The nanobody in this story covers a patch made mostly of loops on an AraC-type arabinose-binding/dimerisation domain-containing protein from Cyanophyceae. The patch takes in a stretch near the target's N-terminus, several neighboring loops and parts of the adjoining strands.

Target: MDSQIQFVDSHSLEPNPAVTAGRVIVSSQNLPWEGIYLEKGENEGFTPDDVTVTQHYFAVNTGPALEWEWKDGRTFKTHRYATGDIWVNPAGVPFSHRIQGHNQFLLLTLDPQKSSTSCPTNRC

Starting nanobody: EVQLVESGGGLVQAGGSLRLSCAASGRTSLIDLVGWFRQAPGKERTFVARIALLGTNTYYADSVKGRFTISRDNAKNTVYLQMNSLKPEDTAIYYCAAVLRRTIGDLERYWGQGTQVTVSS

Here is the predicted structure of the unmutated complex.
Amino acid sequence: MDSQIQFVDSHSLEPNPAVTAGRVIVSSQNLPWEGIYLEKGENEGFTPDDVTVTQHYFAVNTGPALEWEWKDGRTFKTHRYATGDIWVNPAGVPFSHRIQGHNQFLLLTLDPQKSSTSCPTNRC
Amino acid sequence: EVQLVESGGGLVQAGGSLRLSCAASGRTSLIDLVGWFRQAPGKERTFVARIALLGTNTYYADSVKGRFTISRDNAKNTVYLQMNSLKPEDTAIYYCAAVLRRTIGDLERYWGQGTQVTVSS
Repeated sequence: MDSQIQFVDSHSLEPNPAVTAGRVIVSSQNLPWEGIYLEKGENEGFTPDDVTVTQHYFAVNTGPALEWEWKDGRTFKTHRYATGDIWVNPAGVPFSHRIQGHNQFLLLTLDPQKSSTSCPTNRC
Repeated sequence: EVQLVESGGGLVQAGGSLRLSCAASGRTSLIDLVGWFRQAPGKERTFVARIALLGTNTYYADSVKGRFTISRDNAKNTVYLQMNSLKPEDTAIYYCAAVLRRTIGDLERYWGQGTQVTVSS
């Protein structure tokens, strides 16, 4: 099953379904959650270029430590992405990444407009 | 499902100001992002500014940074573009666009009809 998280091109705002986080092992897609979506998955590389997300986007490395590049200004810079490290892309902020090879992830998205709505604890 | 209507365009002298409005109607609760774009005669439509609804994140093209400000009034379902220190090269049809999210995996971009801005020297 493919990732349900979609990206838009940063300079046109056109949705780009060719950009995908990868394959989903398990997700909250069928849970009665509002404004929160969670998926656990994997890919064989992830190289989005000049995209943005429409909700706040959190990525956790759930696999072995790996080298990860992101664009800082006009150049890519390499960082260590250890198991359990978290990357945050706020909604509407453009980014470019390069992760090469097999990697495992946990992705969380938050809808900023629904973050002010309380969820009854006995119904979530 | 969403209709976008731009207003506030017109003729202004260089150095002047205009405020554009993008009023949204329909399923406005599904709108995640709103952006402004412009198209000069004979050229491609280019990005001007965008705002994420809630979270207050804004982003501007370099050519307008410091002169233009994007803002919103959620009660009126309206996004504004305040354009200051206008230059002849800002002359274009200005369009707003909205990105709607129906479900986690279903995004769609909608366009407005456009409003003309003409900056005379």

Every structure and binding effect here is a computed estimate, untested by experiment. Residues are numbered sequentially along each chain, without an antibody numbering scheme. Swaps are always in the binder, and each design is compared with the working design, the best so far.

We begin with I31Q/L107N. In CDR1, I31 grazes target Q113, while in CDR3, L107 rests against target Q6 and P15 and hydrogen-bonds to Q6 through its backbone. Would you expect these swaps to loosen the binder's hold?

Prediction: Yes, greatly. The model cannot place the binder with confidence, and the starting design stays. Losing leucine's nonpolar contact with the proline is a plausible cause, though either swap could be responsible.

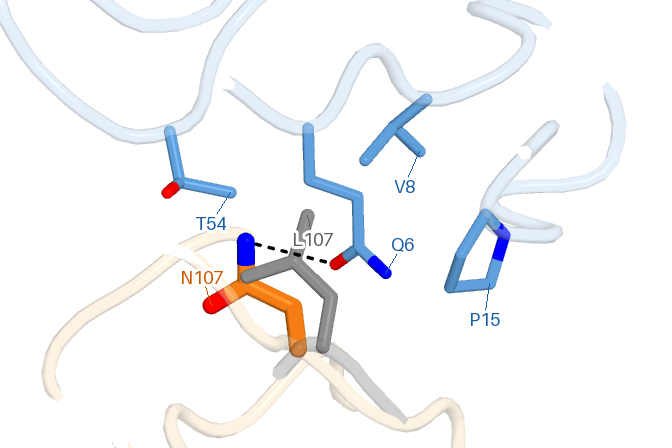
L107N near target Q6, V8, P15 and T54, with the old side chain in gray, the new one in orange and target residues in blue. These views use one predicted model apiece and draw its polar contacts as dashes; the text counts only contacts that most of the models share.

L54, in CDR2, leans on target P112 and Q113. What verdict describes the effect of L54G?

Prediction: Improvement. Glycine only brushes those residues, so added contact cannot explain the gain. Perhaps leucine crowds this edge, or glycine lets the loop bend more comfortably. L54G enters the working design.

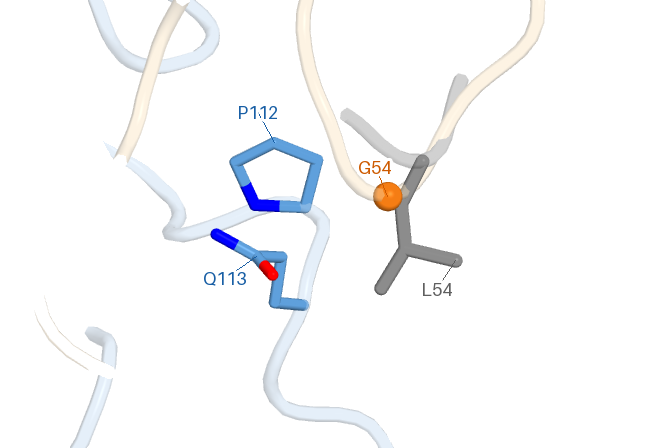
L54G beside target P112 and Q113.

G54L/I104M restores that leucine in place of the lightly touching glycine and changes CDR3's I104, which lies against target Q4 and Y37. True or false: this costs some binding.

Prediction: True, binding is lost. L54 meets target P112 and S116, and M104 keeps isoleucine's partners. Undoing the glycine swap could be explanation enough, so methionine's effect is unclear. Neither is kept.

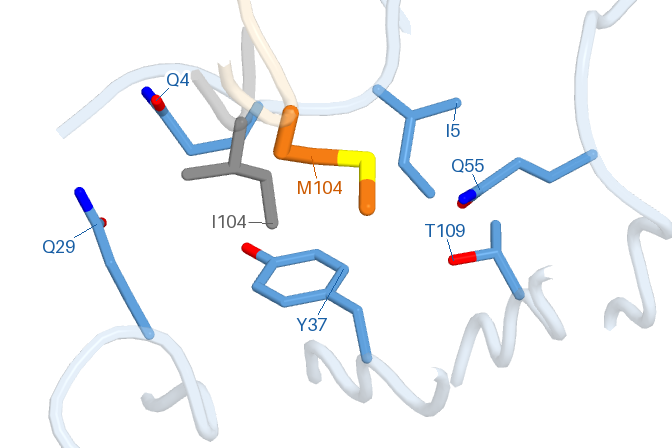
I104M among target residues including Q4, Q29 and Y37.

CDR3's R101 forms a salt bridge with target D111 and touches target Q55. Is binding gained or reduced with R101Q?

Prediction: Reduced, sharply. Glutamine only skims target Q6, T54 and Q55. New backbone hydrogen bonds from binder S29 and D106 apparently cannot replace the charge pair, and arginine stays.

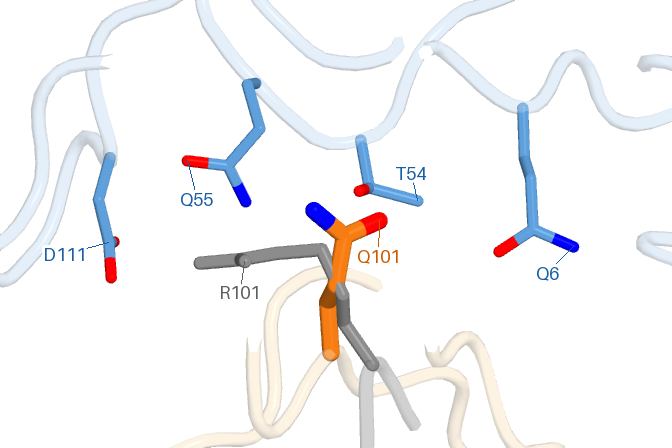
R101Q with target Q6, T54, Q55 and D111.

G105S/R109W changes CDR3 twice. The backbone of G105 hydrogen-bonds to target Q4 and Q6, while R109 hydrogen-bonds to the backbone of target S12 and lies along L13 and E14. Does the variant bind more or less avidly?

Prediction: Far less avidly, it seems. No reliable pose emerges, and both swaps are dropped. Tryptophan lacks arginine's charge and flexible reach, and serine may disturb the loop, but their effects cannot be separated.

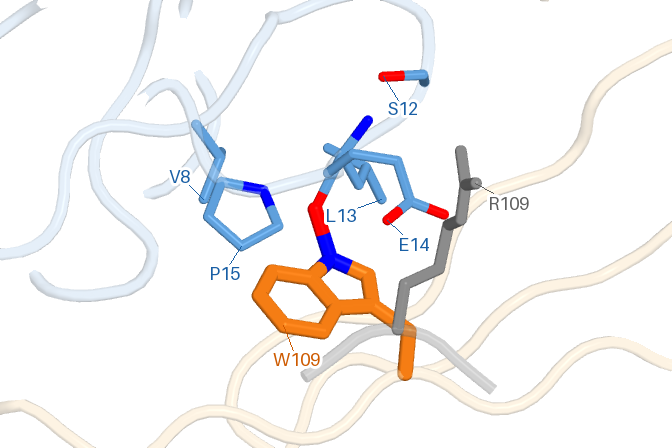
R109W beside target V8 and S12 through P15.

In CDR1, the backbone of I31 now hydrogen-bonds to target Q113, and L33 sits against target T54. Would you expect I31K/L33D to loosen the hold?

Prediction: Yes, considerably. Both new residues make only glancing contact, and binder D32 between them loses its hydrogen bond and packing with target T54. The added charges may unsettle the loop, and a few new contacts elsewhere do not compensate. The pair is discarded.

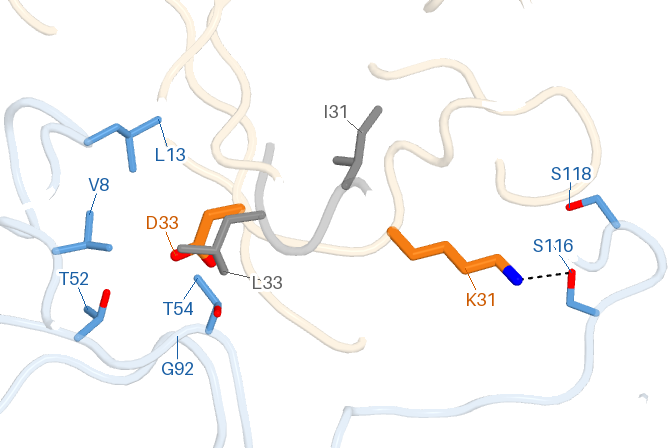
L33D and I31K with target residues including L13, T52, T54, G92 and S116.

R101T replaces the arginine that pairs with target D111 and touches Q55. What happens to binding?

Prediction: Decline. Threonine hydrogen-bonds to target T54, while binder D32 switches its own bond from T54 to Q55. Both neutral replacements lose the salt bridge and fare worse, which suggests that the positive charge matters. R101 remains.

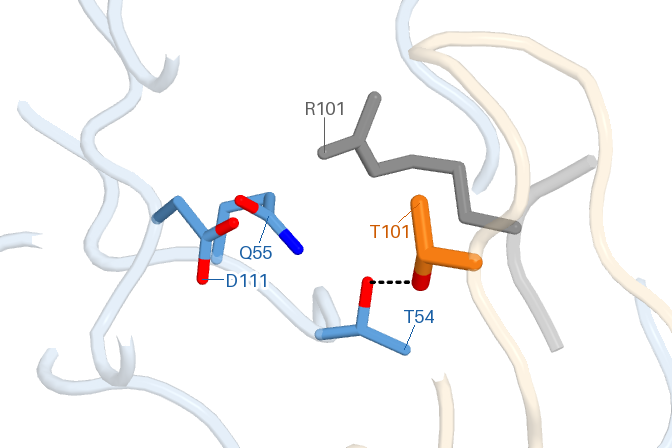
R101T near target T54, Q55 and D111.

N57, in CDR2, hydrogen-bonds to the backbone of target A91. True or false: N57I costs some binding.

Prediction: False; binding is retained at about the same level. Isoleucine gives up the bond and settles against target P90, apparently an even trade. The working design keeps N57.

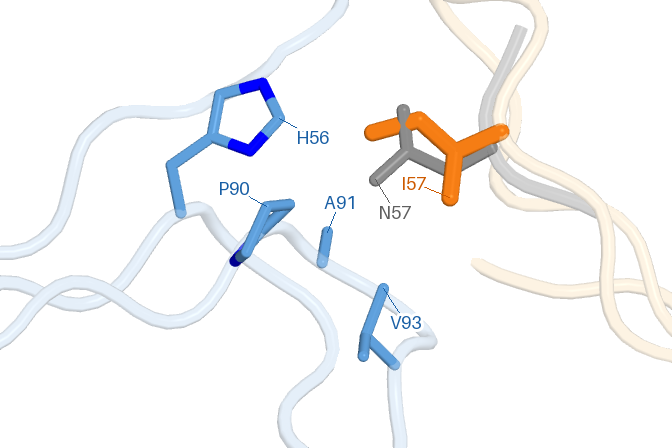
N57I with target H56, P90, A91 and V93.

I104L rearranges the branches of the side chain lying against target Q4 and Y37. Is binding gained or reduced?

Prediction: Neither; it is essentially unchanged. Leucine keeps both partners and also reaches target Q29. This spot seems to accept either nonpolar shape, and I104 stays.

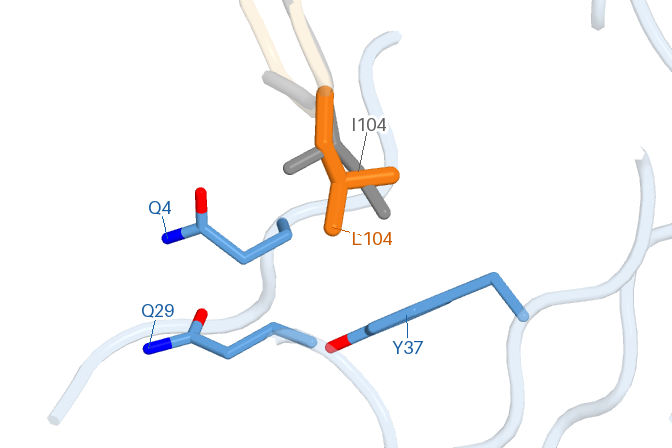
I104L beside target Q4, Q29 and Y37.

D106L/E108A removes two acidic side chains from CDR3, where D106 grazes target Q6 and E108 grazes target P15. Does the variant bind more or less avidly?

Prediction: Much less avidly, it seems. The replacements touch the same residues just as lightly. Binder R101 loses contact with target Q55 and binder R50 gains one with target S10, which hardly explains so large a drop. The acids may help shape the loop, and both are retained.

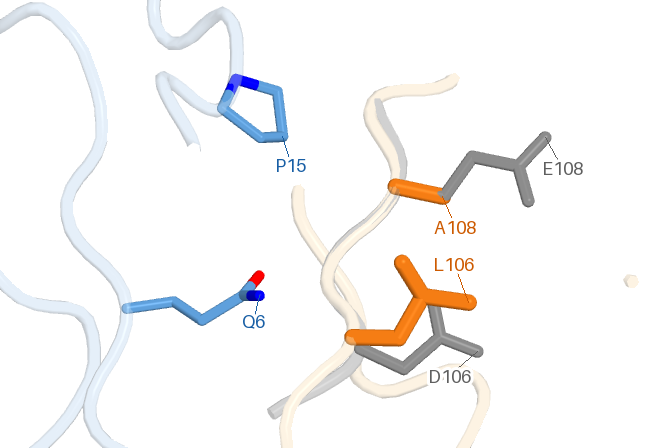
D106L and E108A near target Q6 and P15.

In CDR2, A52 rests on target A91 and L53 on target Q113. Would you expect A52L/L53I to loosen the hold?

Prediction: No, it tightens. L52 keeps the A91 contact, while I53 eases away from Q113. Binder D32 gains a hydrogen bond to Q113, and binder V99 reaches target V8. The pair may seat the neighboring loops better, though neither swap can take sole credit. Both join the working design.

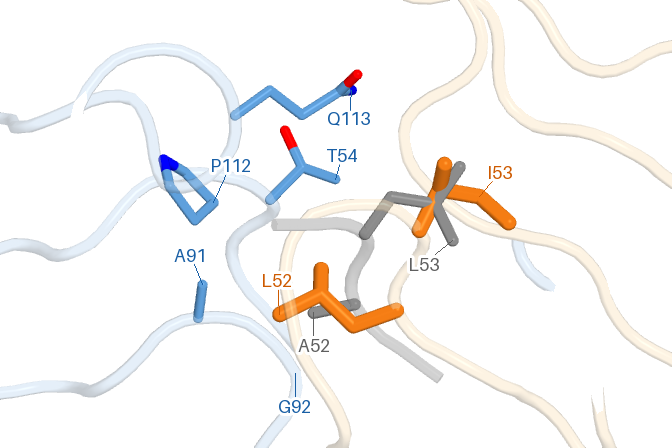
A52L and L53I with target T54, A91, G92, P112 and Q113.

G105 now only brushes target Q4 and Q6, while R109 still bonds to the backbone of target S12 and lies along L13 and E14. What verdict sums up G105Q/R109E?

Prediction: Decline, and a steep one. The model finds no convincing pose, so the pair is left behind. A glutamate beside target E14 could be repelled, although the bulk added at binder position 105 may also contribute.

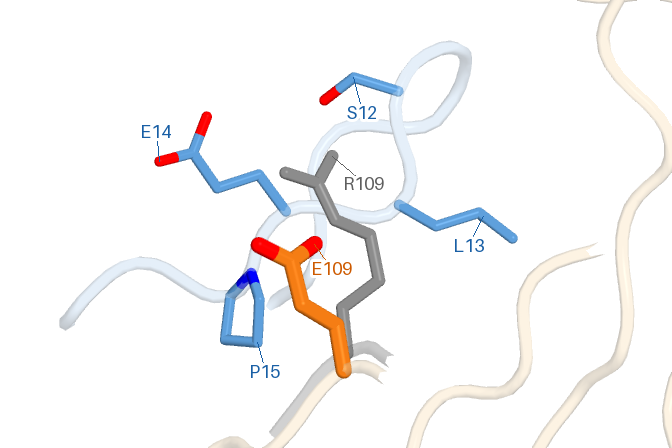
R109E, overlaid on the working design's pose, beside target S12 through P15.

CDR2's R50 hydrogen-bonds to the backbones of target S10 and G92, and both bonds to and presses against target T52. True or false: R50I costs some binding.

Prediction: True, and the loss is large, with no dependable pose remaining. Arginine's long, polar side chain appears to tie separate target loops together, a job for which isoleucine has neither the reach nor the hydrogen-bond donors. R50 stays.

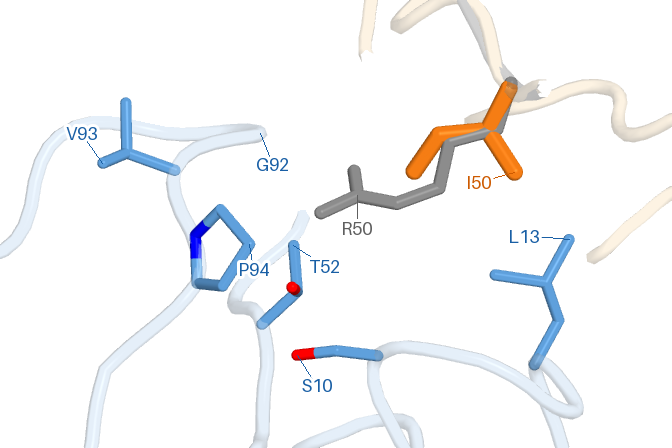
R50I, overlaid on the working design's pose, among target residues including S10, T52 and G92.

G105A/R109N again changes the glycine skimming target Q4 and Q6 and the arginine running along target S12 to E14. Is binding gained or reduced?

Prediction: Greatly reduced. A105 touches Q4 and makes a backbone hydrogen bond to Q6, but binder L107 loses its own bond to Q6. The shorter N109 keeps only the E14 contact. Arginine's length probably matters, although this is again a paired change. Neither swap is kept.

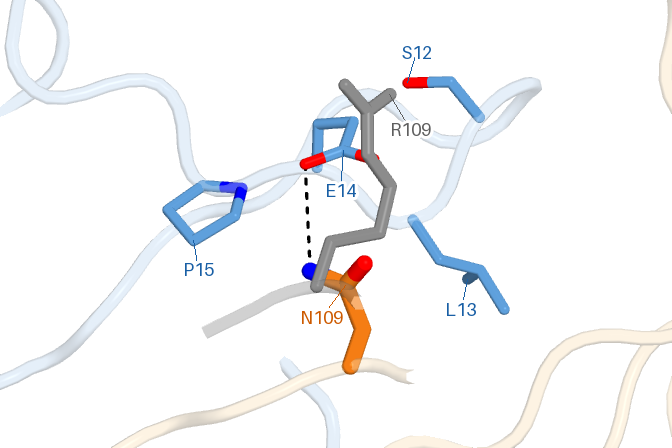
R109N beside target S12, L13, E14 and P15.

G35Y/G105S gives side chains to two glycines: G35 in CDR1, which grazes target L13, and G105, which grazes target Q4 and Q6. Does the variant bind more or less avidly?

Prediction: Less avidly, it seems. Tyrosine presses against L13 and serine stays in light contact, but the whole pose shifts. Despite some new contacts, binder D32 loses target T54 and binder F37 loses target S12. The ring may be too bulky here, with serine's share unknown. Both glycines remain.

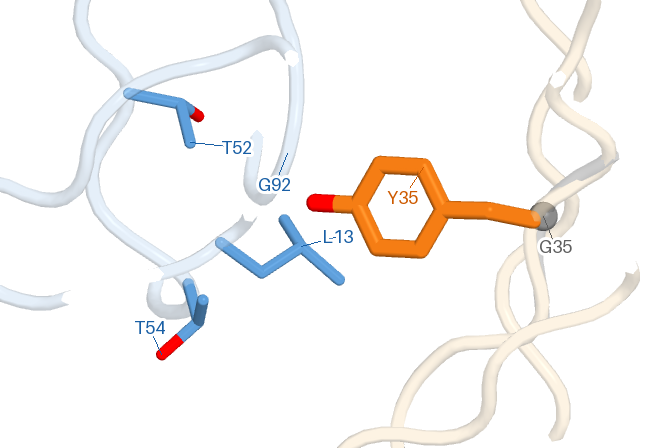
G35Y with target L13, T52, T54 and G92, the earlier binder overlaid on the variant's pose.

CDR1's S29 lightly touches target Q113, and CDR2's N57 bonds to the backbone of target A91. Would you expect S29P/N57A to loosen the hold?

Prediction: No, it tightens. P29 has no lasting target contact, but A57 and binder L52 both nestle against target G92, and binder I53 closes in on Q113. Binder R101 lets go of target Q55. Alanine may let CDR2 sit closer, or proline may stiffen CDR1. Both swaps are carried forward.

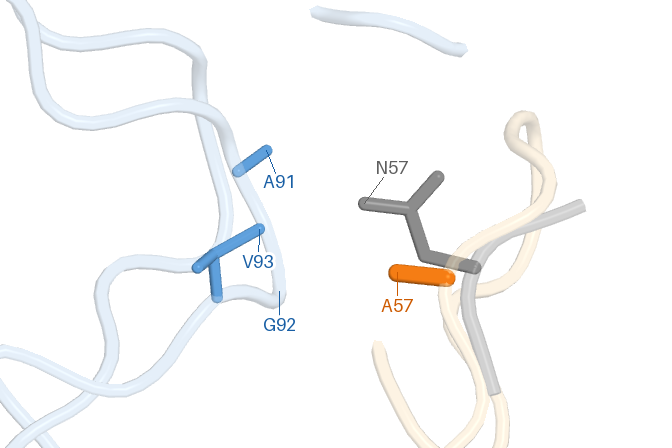
N57A beside target A91, G92 and V93.

L52 now covers target A91 and G92. What does L52D do to binding?

Prediction: Decline. Aspartate hardly reaches either residue, and binder I31 and D32 lose their hydrogen bonds to the target, despite small contact gains elsewhere. A charged group probably suits this alanine-glycine surface poorly, so leucine stays.

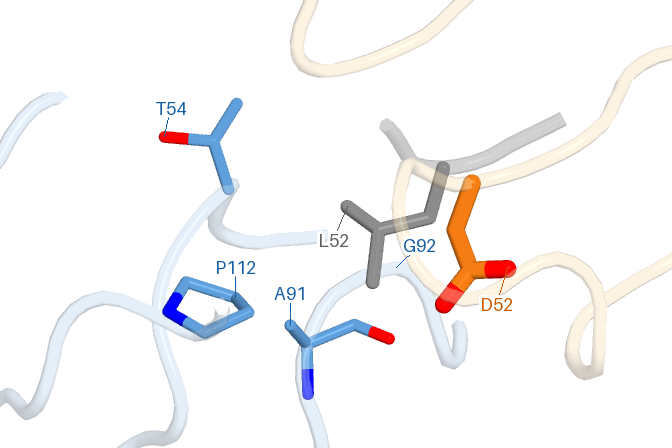
L52D with target T54, A91, G92 and P112.

I31 bonds through its backbone to target Q113, and CDR2's Y59 lies against target P94. True or false: I31G/Y59A costs some binding.

Prediction: True, a great deal is lost. Neither small residue keeps a stable contact, binder D32 loses its hydrogen bonds, and binder L33 slips from target T54 toward L13. A floppier CDR1 and the missing ring against proline could both contribute. The working design stands.

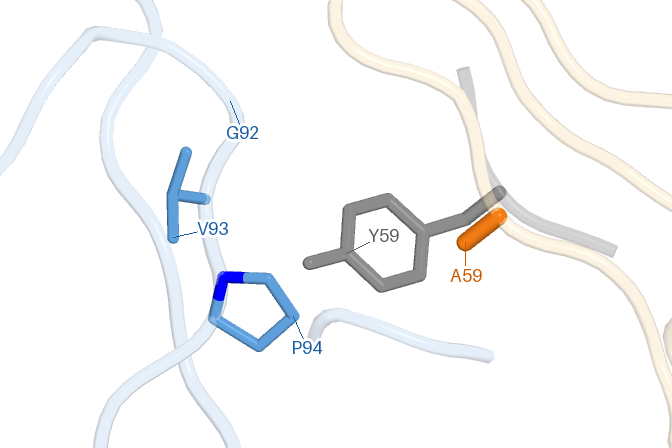
Y59A near target G92, V93 and P94.

The best design overall carries S29P/A52L/L53I/L54G/N57A. It has a confidently modeled interface and is predicted to bind far better than the starting nanobody.

Final nanobody: EVQLVESGGGLVQAGGSLRLSCAASGRTPLIDLVGWFRQAPGKERTFVARILIGGTATYYADSVKGRFTISRDNAKNTVYLQMNSLKPEDTAIYYCAAVLRRTIGDLERYWGQGTQVTVSS

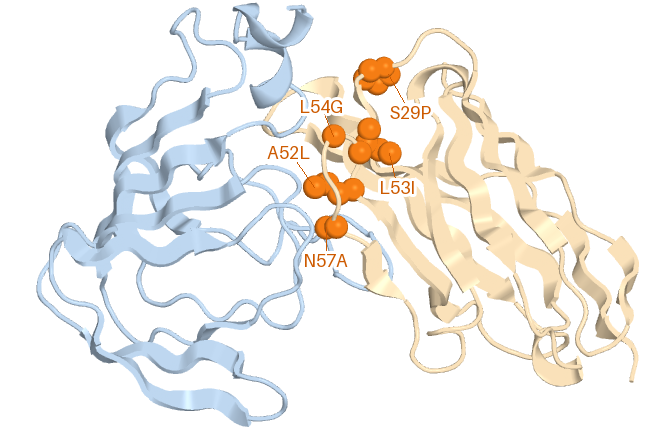
The final complex, with the target in pale blue, the binder in pale orange and side chains that differ from the start as orange spheres.

So what does this target want? The predictions favor long, positively charged side chains at three binder positions: R50 bridging target S10, T52 and G92, R101 pairing with target D111, and R109 reaching target S12 and E14. The evidence is direct for R50 and R101, whereas R109 only ever changes alongside G105.

Around these, the models favor nonpolar contact: binder L52 on target A91 and G92, isoleucine or leucine at 104 against target Y37, and, judging from paired swaps, L107 and Y59 against target P15 and P94. Binder F37, F47 and V99 cover the target's H11 to L13 stretch, and D32 hydrogen-bonds to target T54 and Q113, though none of these four is itself swapped. Glycine is preferred to leucine at binder position 54, and position 57 can do without its hydrogen bond.

The predictions argue against removing the arginines or putting an acid at binder position 52. With less certainty, since the swaps come in pairs, they also discourage disturbing I31 and L33, enlarging G35 or G105, and stripping out D106 and E108, even though several of these residues hardly touch the target.